The target is bacterial tRNA(Ile)-lysidine synthase.

Target sequence: MQFGRFRVAARLARCQGPASVAEPALARDRLPATLTVRSWRPGDRIRPLGLGGTKTLQDVFTDAKVPRALRAELPVVEAAGEIAWVAGVCVSERFAARPREPAVVLSARLARGDGDSAEG

Starting nanobody, numbered sequentially along the chain: EVQLQASGGGLVQAGGSLRLSCAASRSISDALFLGWYRQAPGKQRELVASILSDGKTKYPDSVKGRFAISRDNAENTVYLQMNSLKPEDTAVYYCNTYYLGEGSFWGQGTQVTVSS

Computed backbone of the complex, before any changes:
């Protein structure tokens, strides 16, 4: 799936360890059939894994020192109206898989412009 | 881990020019953000130029038209061309990269001193 300059992908796997913000493992049994990829919006909130509470995405970006110019370009993955992942920045504890759980592993990479820009 | 080495600073008279370089220890072609910040003594670090993966650049009003950021992916180097320098541009200049999932990396900085 394309989102701006990113290729966002999902694969089935069994969670092998602690959650990664780069390739999070989300518990398969807690996800809806479809996920939404969008830009963040003012007022968006997430429950960051390991924090014990909620934060606005404004605070998440500030605390993670995400450059302001990037914030609107980062993929935000939403599951059933709740934010599950901010690509490379934050994983929601509500969806993070435990070790050995069946999981959906997400990734986001810059699209290189090679060979994938058209259906053929 | 990315190591960044900024260079090209020095003493220059007002109205002069300098070009800063920032050499990265790994490819910058995958960086989402490349930027130059500066910090004067007793002040907060401020962004003075950025370039995104799509080539878009941004500058604050204080340097717009005088500073230009560029990148050379083959040399893994980011540049800051600074023209029409003013004494208020005196600061330590830092380069910065952001990689998805790895976060920000910072150089040690290079001193720029603009005398009147």
């Amino acid at each position: 799936m394309q989102f701006g300059r990113f290729r966002v992908a999902a694969r089935l796997a069994r969670c092998q360890g602690p959650a990664s913000v780069a390739e999070p493992a989300l518990a398969r049994d807690r996800l809806p059939a479809t996920l939404t990829v969008r830009s963040w919006r003012p007022g968006d909130r997430i429950r960051p894994l390991g924090l014990g509470g909620t934060k606005t995405l404004q605070d998440v970006f500030t605390d993670a020192k995400v450059p302001r110019a990037l914030r609107a370009e980062l993929p935000v993955v939403e599951a059933a109206g709740e934010i599950a992942w901010v690509a490379g920045v934050c994983v929601s504890e509500r969806f993070a898989a435990r070790p050995r759980e069946p999981a959906v592993v997400l990734s986001a990479r810059l699209a290189r412009g090679d060979g994938d820009s058209a259906e053929g | 881990e990315v190591q960044l080495q900024a260079s090209g600073g020095g003493l220059v008279q007002a109205g002069g020019s300098l070009r800063l370089s920032c050499a990265a220890s790994r490819s910058i072609s995958d960086a989402l953000f490349l930027g130059w910040y500066r910090q004067a003594p007793g002040k907060q670090r401020e962004l003075v130029a950025s370039i995104l993966s799509d080539g878009k650049t941004k500058y604050p009003d204080s340097v717009k038209g005088r500073f230009a950021i560029s990148r050379d992916n083959a040399e893994n180097t980011v540049y800051l061309q600074m023209n029409s320098l003013k004494p208020e541009d005196t600061a330590v200049y830092y380069c910065n990269t952001y990689y998805l999932g790895e976060g920000s990396f910072w150089g040690q900085g290079t001193q720029v001193t603009v005398s009147s």

All structures and outcomes here come from computed predictions of the interface, and none has been measured.

## Step 1: A31Y

Set against the starting design, the A31Y variant is predicted to bind more weakly. A31, in CDR1, has no consistent contact with the target, and with tyrosine there the complex cannot be modelled confidently. The ring may disturb the loop, but the contacts offer no explanation. Alanine stays.

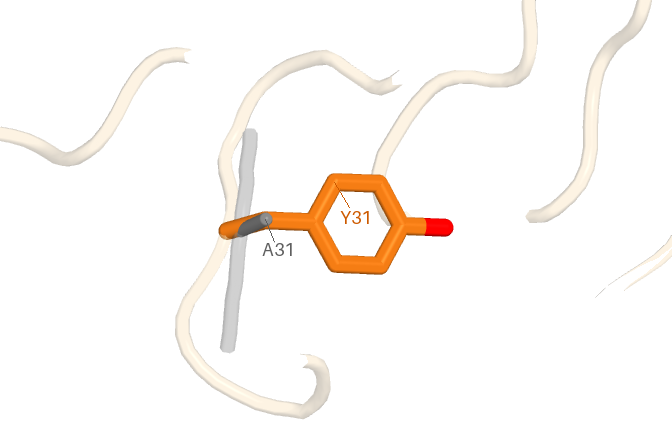
A31Y, with the old side chain gray and the new one orange; target residues, blue in the close-ups, are too distant to appear here. Throughout, dashed lines are the polar contacts of just the one model drawn; only those that persist from model to model count as bonds in the text.

## Step 2: Y98L

In terms of predicted binding, Y98L is a large setback from the starting design. Y98, in CDR3, lies against a hydrophobic patch formed by the target's V66, P67 and L70. With leucine the binder has no reliable placement. Hydrophobicity alone seems insufficient here, perhaps because leucine lacks the reach and flat face of a ring. Y98 is kept.

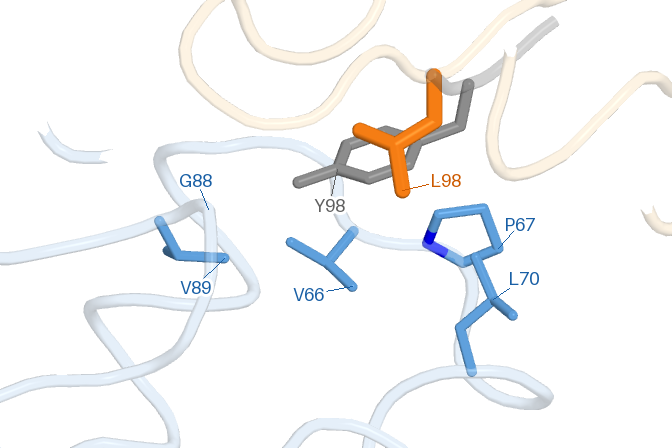
Y98L beside the target's V66, P67, L70, G88 and V89.

## Step 3: Y98W + L100F

Next comes Y98W + L100F, and the result is a tighter predicted binder than the starting design. W98 keeps the tyrosine's contacts and extends to the target's V89. Further along CDR3, L100 touches the target's A87, G88 and A108, while F100 also reaches its F6, A22 and W85. The binder's S104 settles against target K65 as well.

Phenylalanine plausibly fills a partly aromatic pocket better than leucine does, although the two edits cannot be separated here. Both go forward in the best design so far.

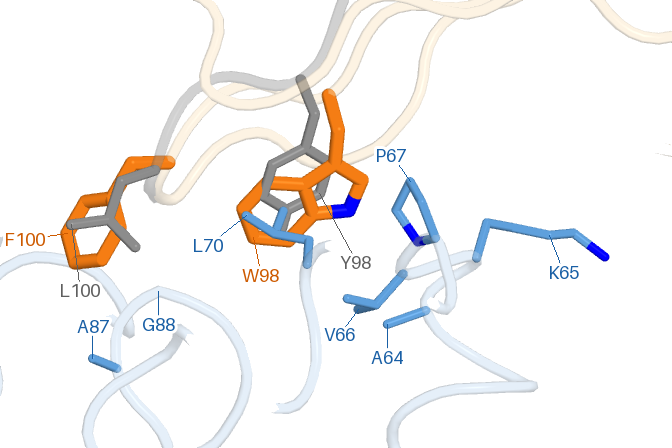
Y98W + L100F with target residues including K65, V66, P67, L70, A87 and G88.

## Step 4: S50D

The edit is S50D, and the modelled hold on the target is looser than in the best design so far. S50, in CDR2, makes no regular contact. Aspartate only grazes the target's A69, and the binder's S104 loses its packing against target K65. A carboxylate near a nonpolar surface may pay for shedding water without finding a partner. The edit is dropped.

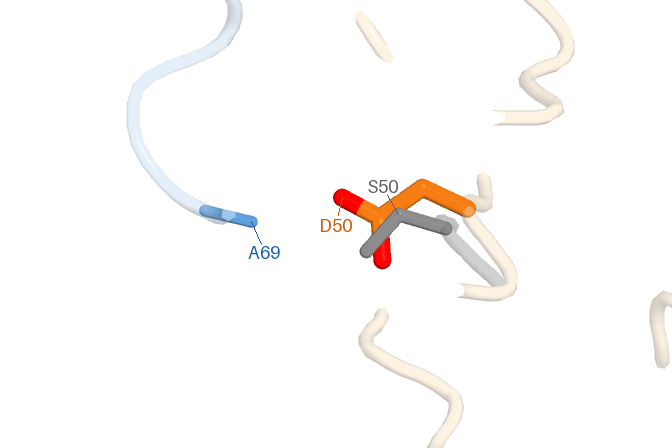
S50D beside the target's A69.

## Step 5: L32F + S104K

The L32F + S104K variant is expected to bind much more weakly than the best design so far. L32, in CDR1, sits against the target's L70 and L110, and S104, in CDR3, against its K65. The variant gives no trustworthy complex. Phenylalanine could crowd a space suited to leucine, and the new lysine could repel K65, but either might be responsible. Neither is kept.

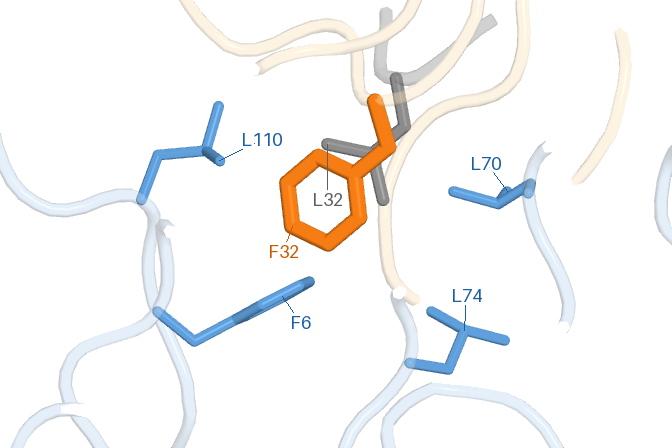
L32F among the target's F6, L70, L74 and L110.

## Step 6: F33S

Compared with the best design so far, F33S is predicted to bind far more weakly. This CDR1 position touches the target's P67 with either side chain, while the binder's S104 trades packing on target K65 for a hydrogen bond to its backbone.

The contacts change little for so large a loss. The likely difference is their extent: an aromatic face can cover a proline ring, whereas a small polar serine buries little of it. F33 stays.

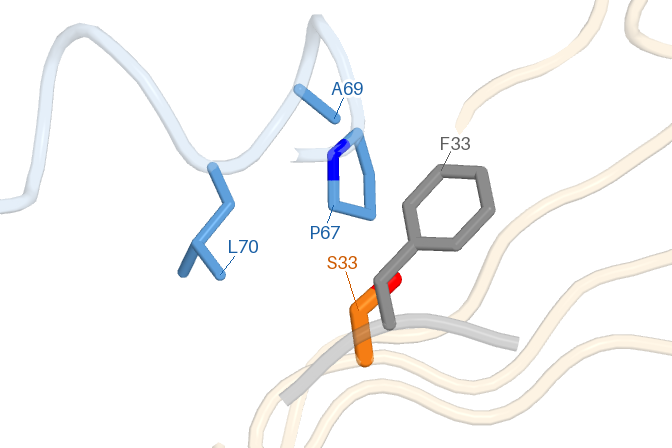
F33S near the target's P67, A69 and L70.

## Step 7: F33M + L52Y

For computed binding, F33M + L52Y is a major loss relative to the best design so far. Beforehand, F33 rests on the target's P67, and L52, in CDR2, just brushes its A69 and E73. Afterwards the binder's position is uncertain. Losing the ring at 33 would fit step 6, but the bulkier tyrosine at 52 may also interfere. Both edits are discarded.

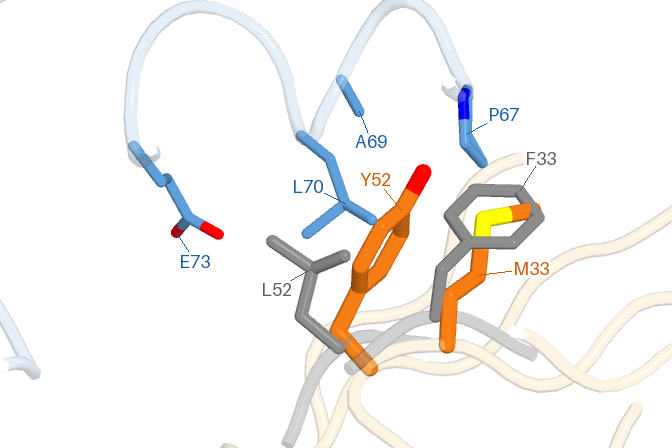
F33M + L52Y with the target's P67, A69, L70 and E73.

## Step 8: K58S + W98Y

Here K58S + W98Y is evaluated, giving a tighter predicted binder than the best design so far. Position 58, in CDR2, has no steady target contact as lysine or serine. The restored Y98 gives up the target's V89 but holds its V66, P67 and L70. Elsewhere, the binder's S53 now meets target L110, and its S104 switches from packing on target K65 to hydrogen bonding with that backbone.

Tryptophan's extra reach appears dispensable, though an indirect benefit from K58S cannot be excluded. Both edits carry forward. The design now differs from the start only by K58S and L100F, which suggests that F100 matters in step 3.

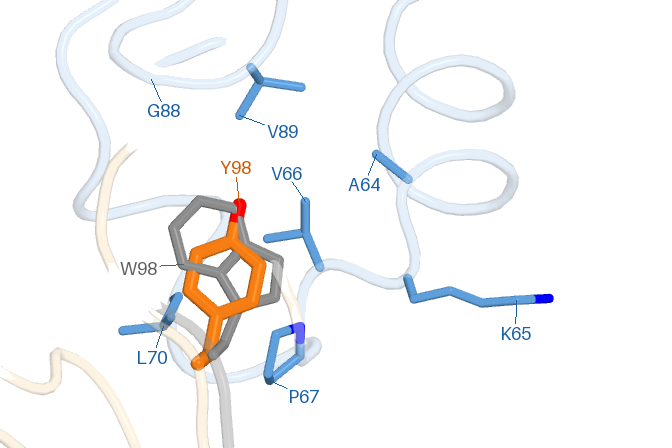
W98Y with target residues including V66, P67, L70 and V89.

## Step 9: L32I + Y98F

With L32I + Y98F, the computed grip is far looser than that of the best design so far. L32 nestles among the target's F6, L70 and L110, and Y98 covers its V66, P67 and L70. Although both edits look conservative, no dependable bound arrangement emerges. Isoleucine branches closer to the backbone and phenylalanine lacks the hydroxyl, and this step alone cannot say which matters. Neither goes forward.

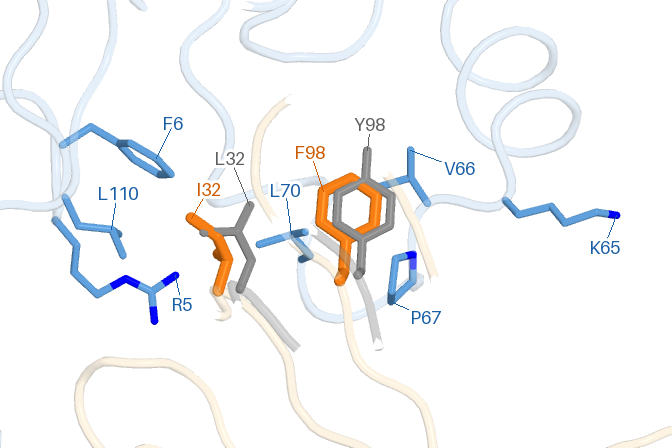
L32I + Y98F with target residues including F6, V66, P67, L70 and L110.

## Step 10: F33Y + Y98D

The F33Y + Y98D variant is expected to show much weaker binding than the best design so far. F33 and Y98 share the target's P67 and L70, with Y98 also on its V66, and the variant cannot be placed with confidence. Putting a short, charged aspartate on that nonpolar patch is the likelier problem, but the added hydroxyl at 33 is not tested alone. Both edits are dropped.

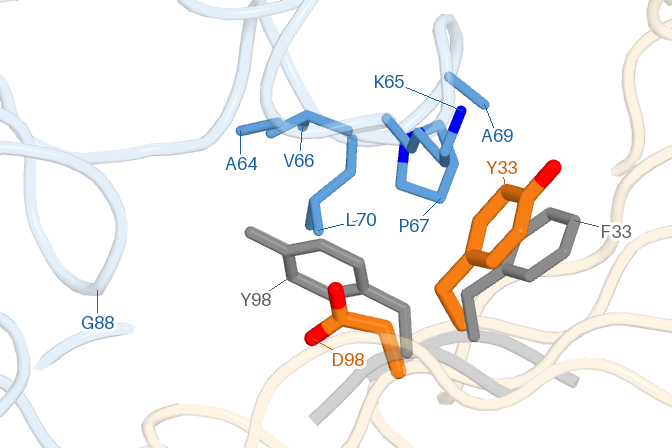
F33Y + Y98D with target residues including K65, V66, P67, A69 and L70.

## Step 11: S53F

Against the best design so far, the S53F variant is predicted to bind more tightly. S53, in CDR2, touches only the target's L110. F53 keeps that contact, spreads across the target's R5, F6, L70 and E73, and forms a backbone hydrogen bond to its R112. The binder's neighbouring L52 also gains contact with target L70.

This is a single edit, so the credit is clear. The ring probably fills space that serine leaves open, covering hydrophobic residues and the nonpolar stems of the arginine and glutamate. F53 is carried forward.

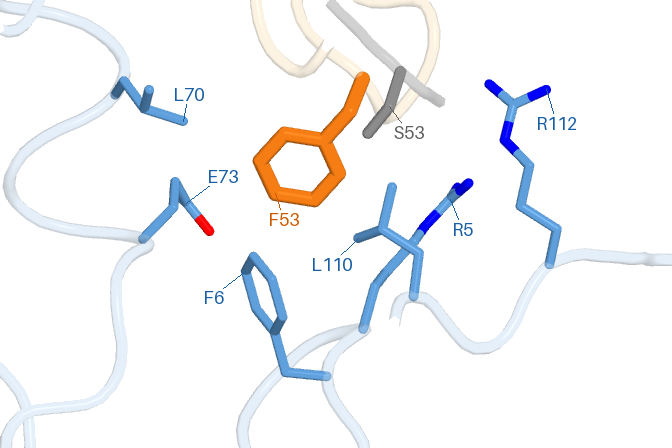
S53F among the target's R5, F6, L70, E73, L110 and R112.

## Step 12: F33L + F53W

In predicted binding, F33L + F53W falls a long way behind the best design so far. L33 still touches the target's P67 and adds its L70. W53 retains the target's R5 and L110 but loses F6, L70, E73 and the hydrogen bond to R112. The binder's L52 comes off target A69, while its D54 gains a salt bridge with target R5.

Tryptophan may be too large to seat as phenylalanine does, and losing the ring at 33 may add to the cost. The salt bridge evidently does not compensate, so both phenylalanines stay.

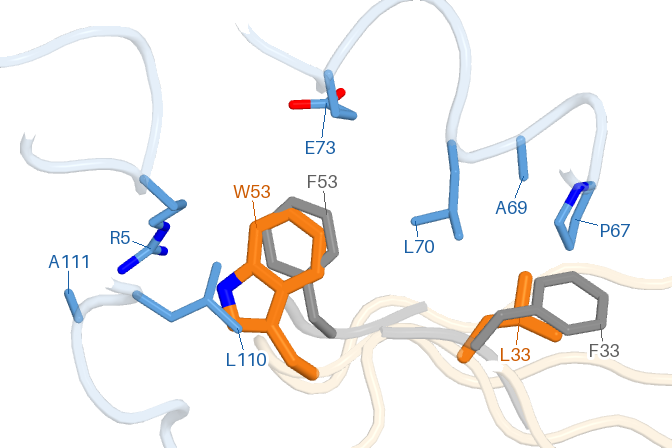
F33L + F53W with target residues including R5, P67, L70, E73 and L110.

## Step 13: F53S + Y98F

The pair under test is F53S + Y98F, and it yields a looser predicted binder than the best design so far. Back at serine, position 53 keeps only target L110. The binder's L52 loses target L70, and its D54 lies near the like charge of target E73. F98 touches the same residues as tyrosine, so the loss most plausibly comes from undoing step 11. Neither edit is kept.

This variant differs from that of step 9 only in having leucine at 32, yet it has a defined bound position. That points to L32I as a source of the earlier trouble.

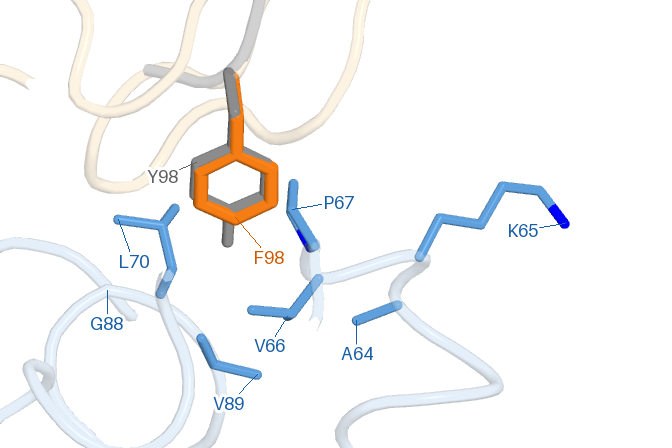
Y98F with target residues including V66, P67, L70, G88 and V89.

## Step 14: L52Y + F100M

The edits are L52Y + F100M, and the modelled hold is much looser than in the best design so far. L52 lies on the target's A69 and L70, while F100 occupies the pocket lined by its F6, A22, W85, A87, G88 and A108. No convincing complex results. Flexible methionine may fill that pocket poorly, and tyrosine may crowd position 52. As in step 7, L52Y has a companion edit, so its own effect stays unresolved. Both are discarded.

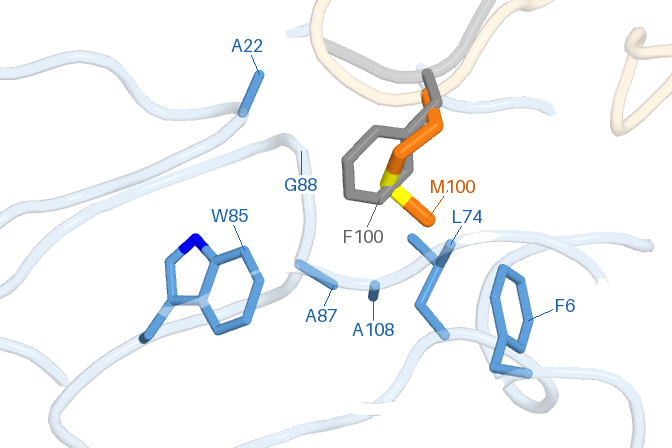
F100M with target residues including F6, A22, W85, A87, G88 and A108.

## Step 15: Y98G + G101L

The Y98G + G101L variant is expected to bind far more weakly than the best design so far. Y98G removes the side chain covering the target's V66, P67 and L70. G101L adds bulk where CDR3 only skims the target's V21, A22 and G88. The variant's placement is unreliable, so lost packing and an altered loop shape are only inferences. Y98 and G101 stay.

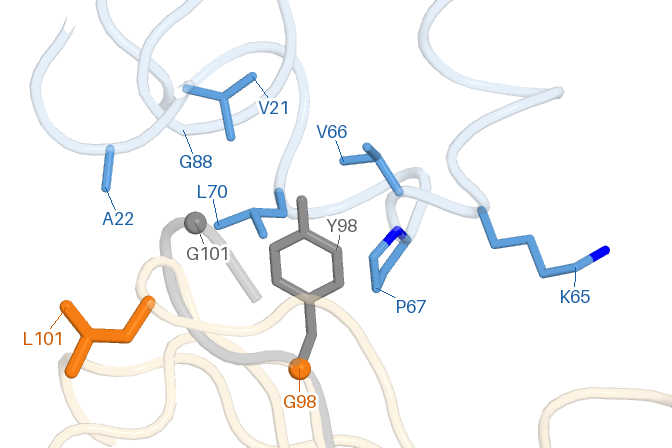
Y98G + G101L laid onto the earlier design's pose, with target residues including V21, A22, V66, P67, L70 and G88.

## Step 16: G101Q + S104Y

Relative to the best design so far, G101Q + S104Y is predicted to bind much more weakly. G101 passes lightly over the target, and S104 hydrogen bonds to the backbone of target K65. With both CDR3 residues enlarged, the binding geometry is left uncertain. The loop may need small residues here to approach closely, though neither edit is isolated. Neither is kept.

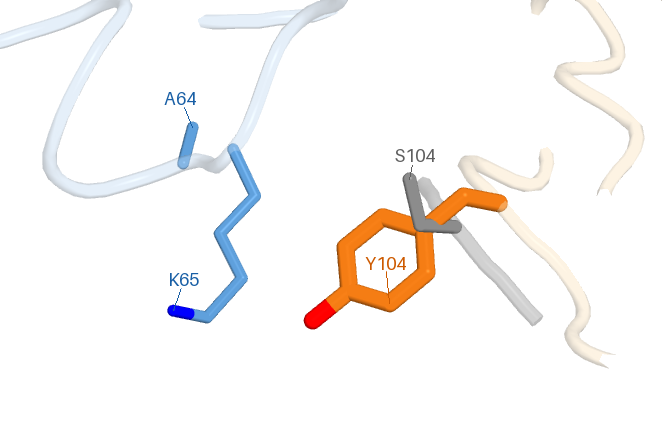
S104Y beside the target's A64 and K65.

## The resulting design

The best design overall comes from step 11 and carries S53F + K58S + L100F. Its interface is modelled confidently, and its predicted binding is far better than that of the start.

Final sequence: EVQLQASGGGLVQAGGSLRLSCAASRSISDALFLGWYRQAPGKQRELVASILFDGKTSYPDSVKGRFAISRDNAENTVYLQMNSLKPEDTAVYYCNTYYFGEGSFWGQGTQVTVSS

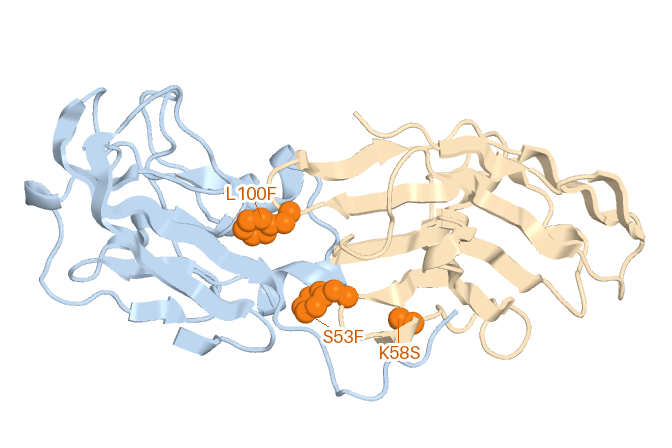
The whole final complex, with the target pale blue, the binder pale orange and the side chains changed by S53F + K58S + L100F as orange spheres.

## What this target wants

The predictions favor a mostly hydrophobic interface built from all three CDRs, with rings of a particular size. Phenylalanine at binder position 53 spans the surface around the target's F6, L70 and L110, and is the one gain traced to a single edit. Phenylalanine at 100 suits the pocket around the target's W85. Position 98 favors an aromatic over the target's V66, P67 and L70, with tyrosine in the best design, and the binder's F33 supplies another ring against P67.

Around these, the predictions favor keeping the binder's leucines at 32 and 52 and its small G101 and S104, although that evidence comes from paired edits. S58 has no demonstrated role of its own.

They disfavor stripping the ring from 33 or 98, placing aspartate at 50 or tyrosine at 31, and probably enlarging 53 to tryptophan. Close nonpolar fit appears to count for more in predicted binding than extra bulk or added charge.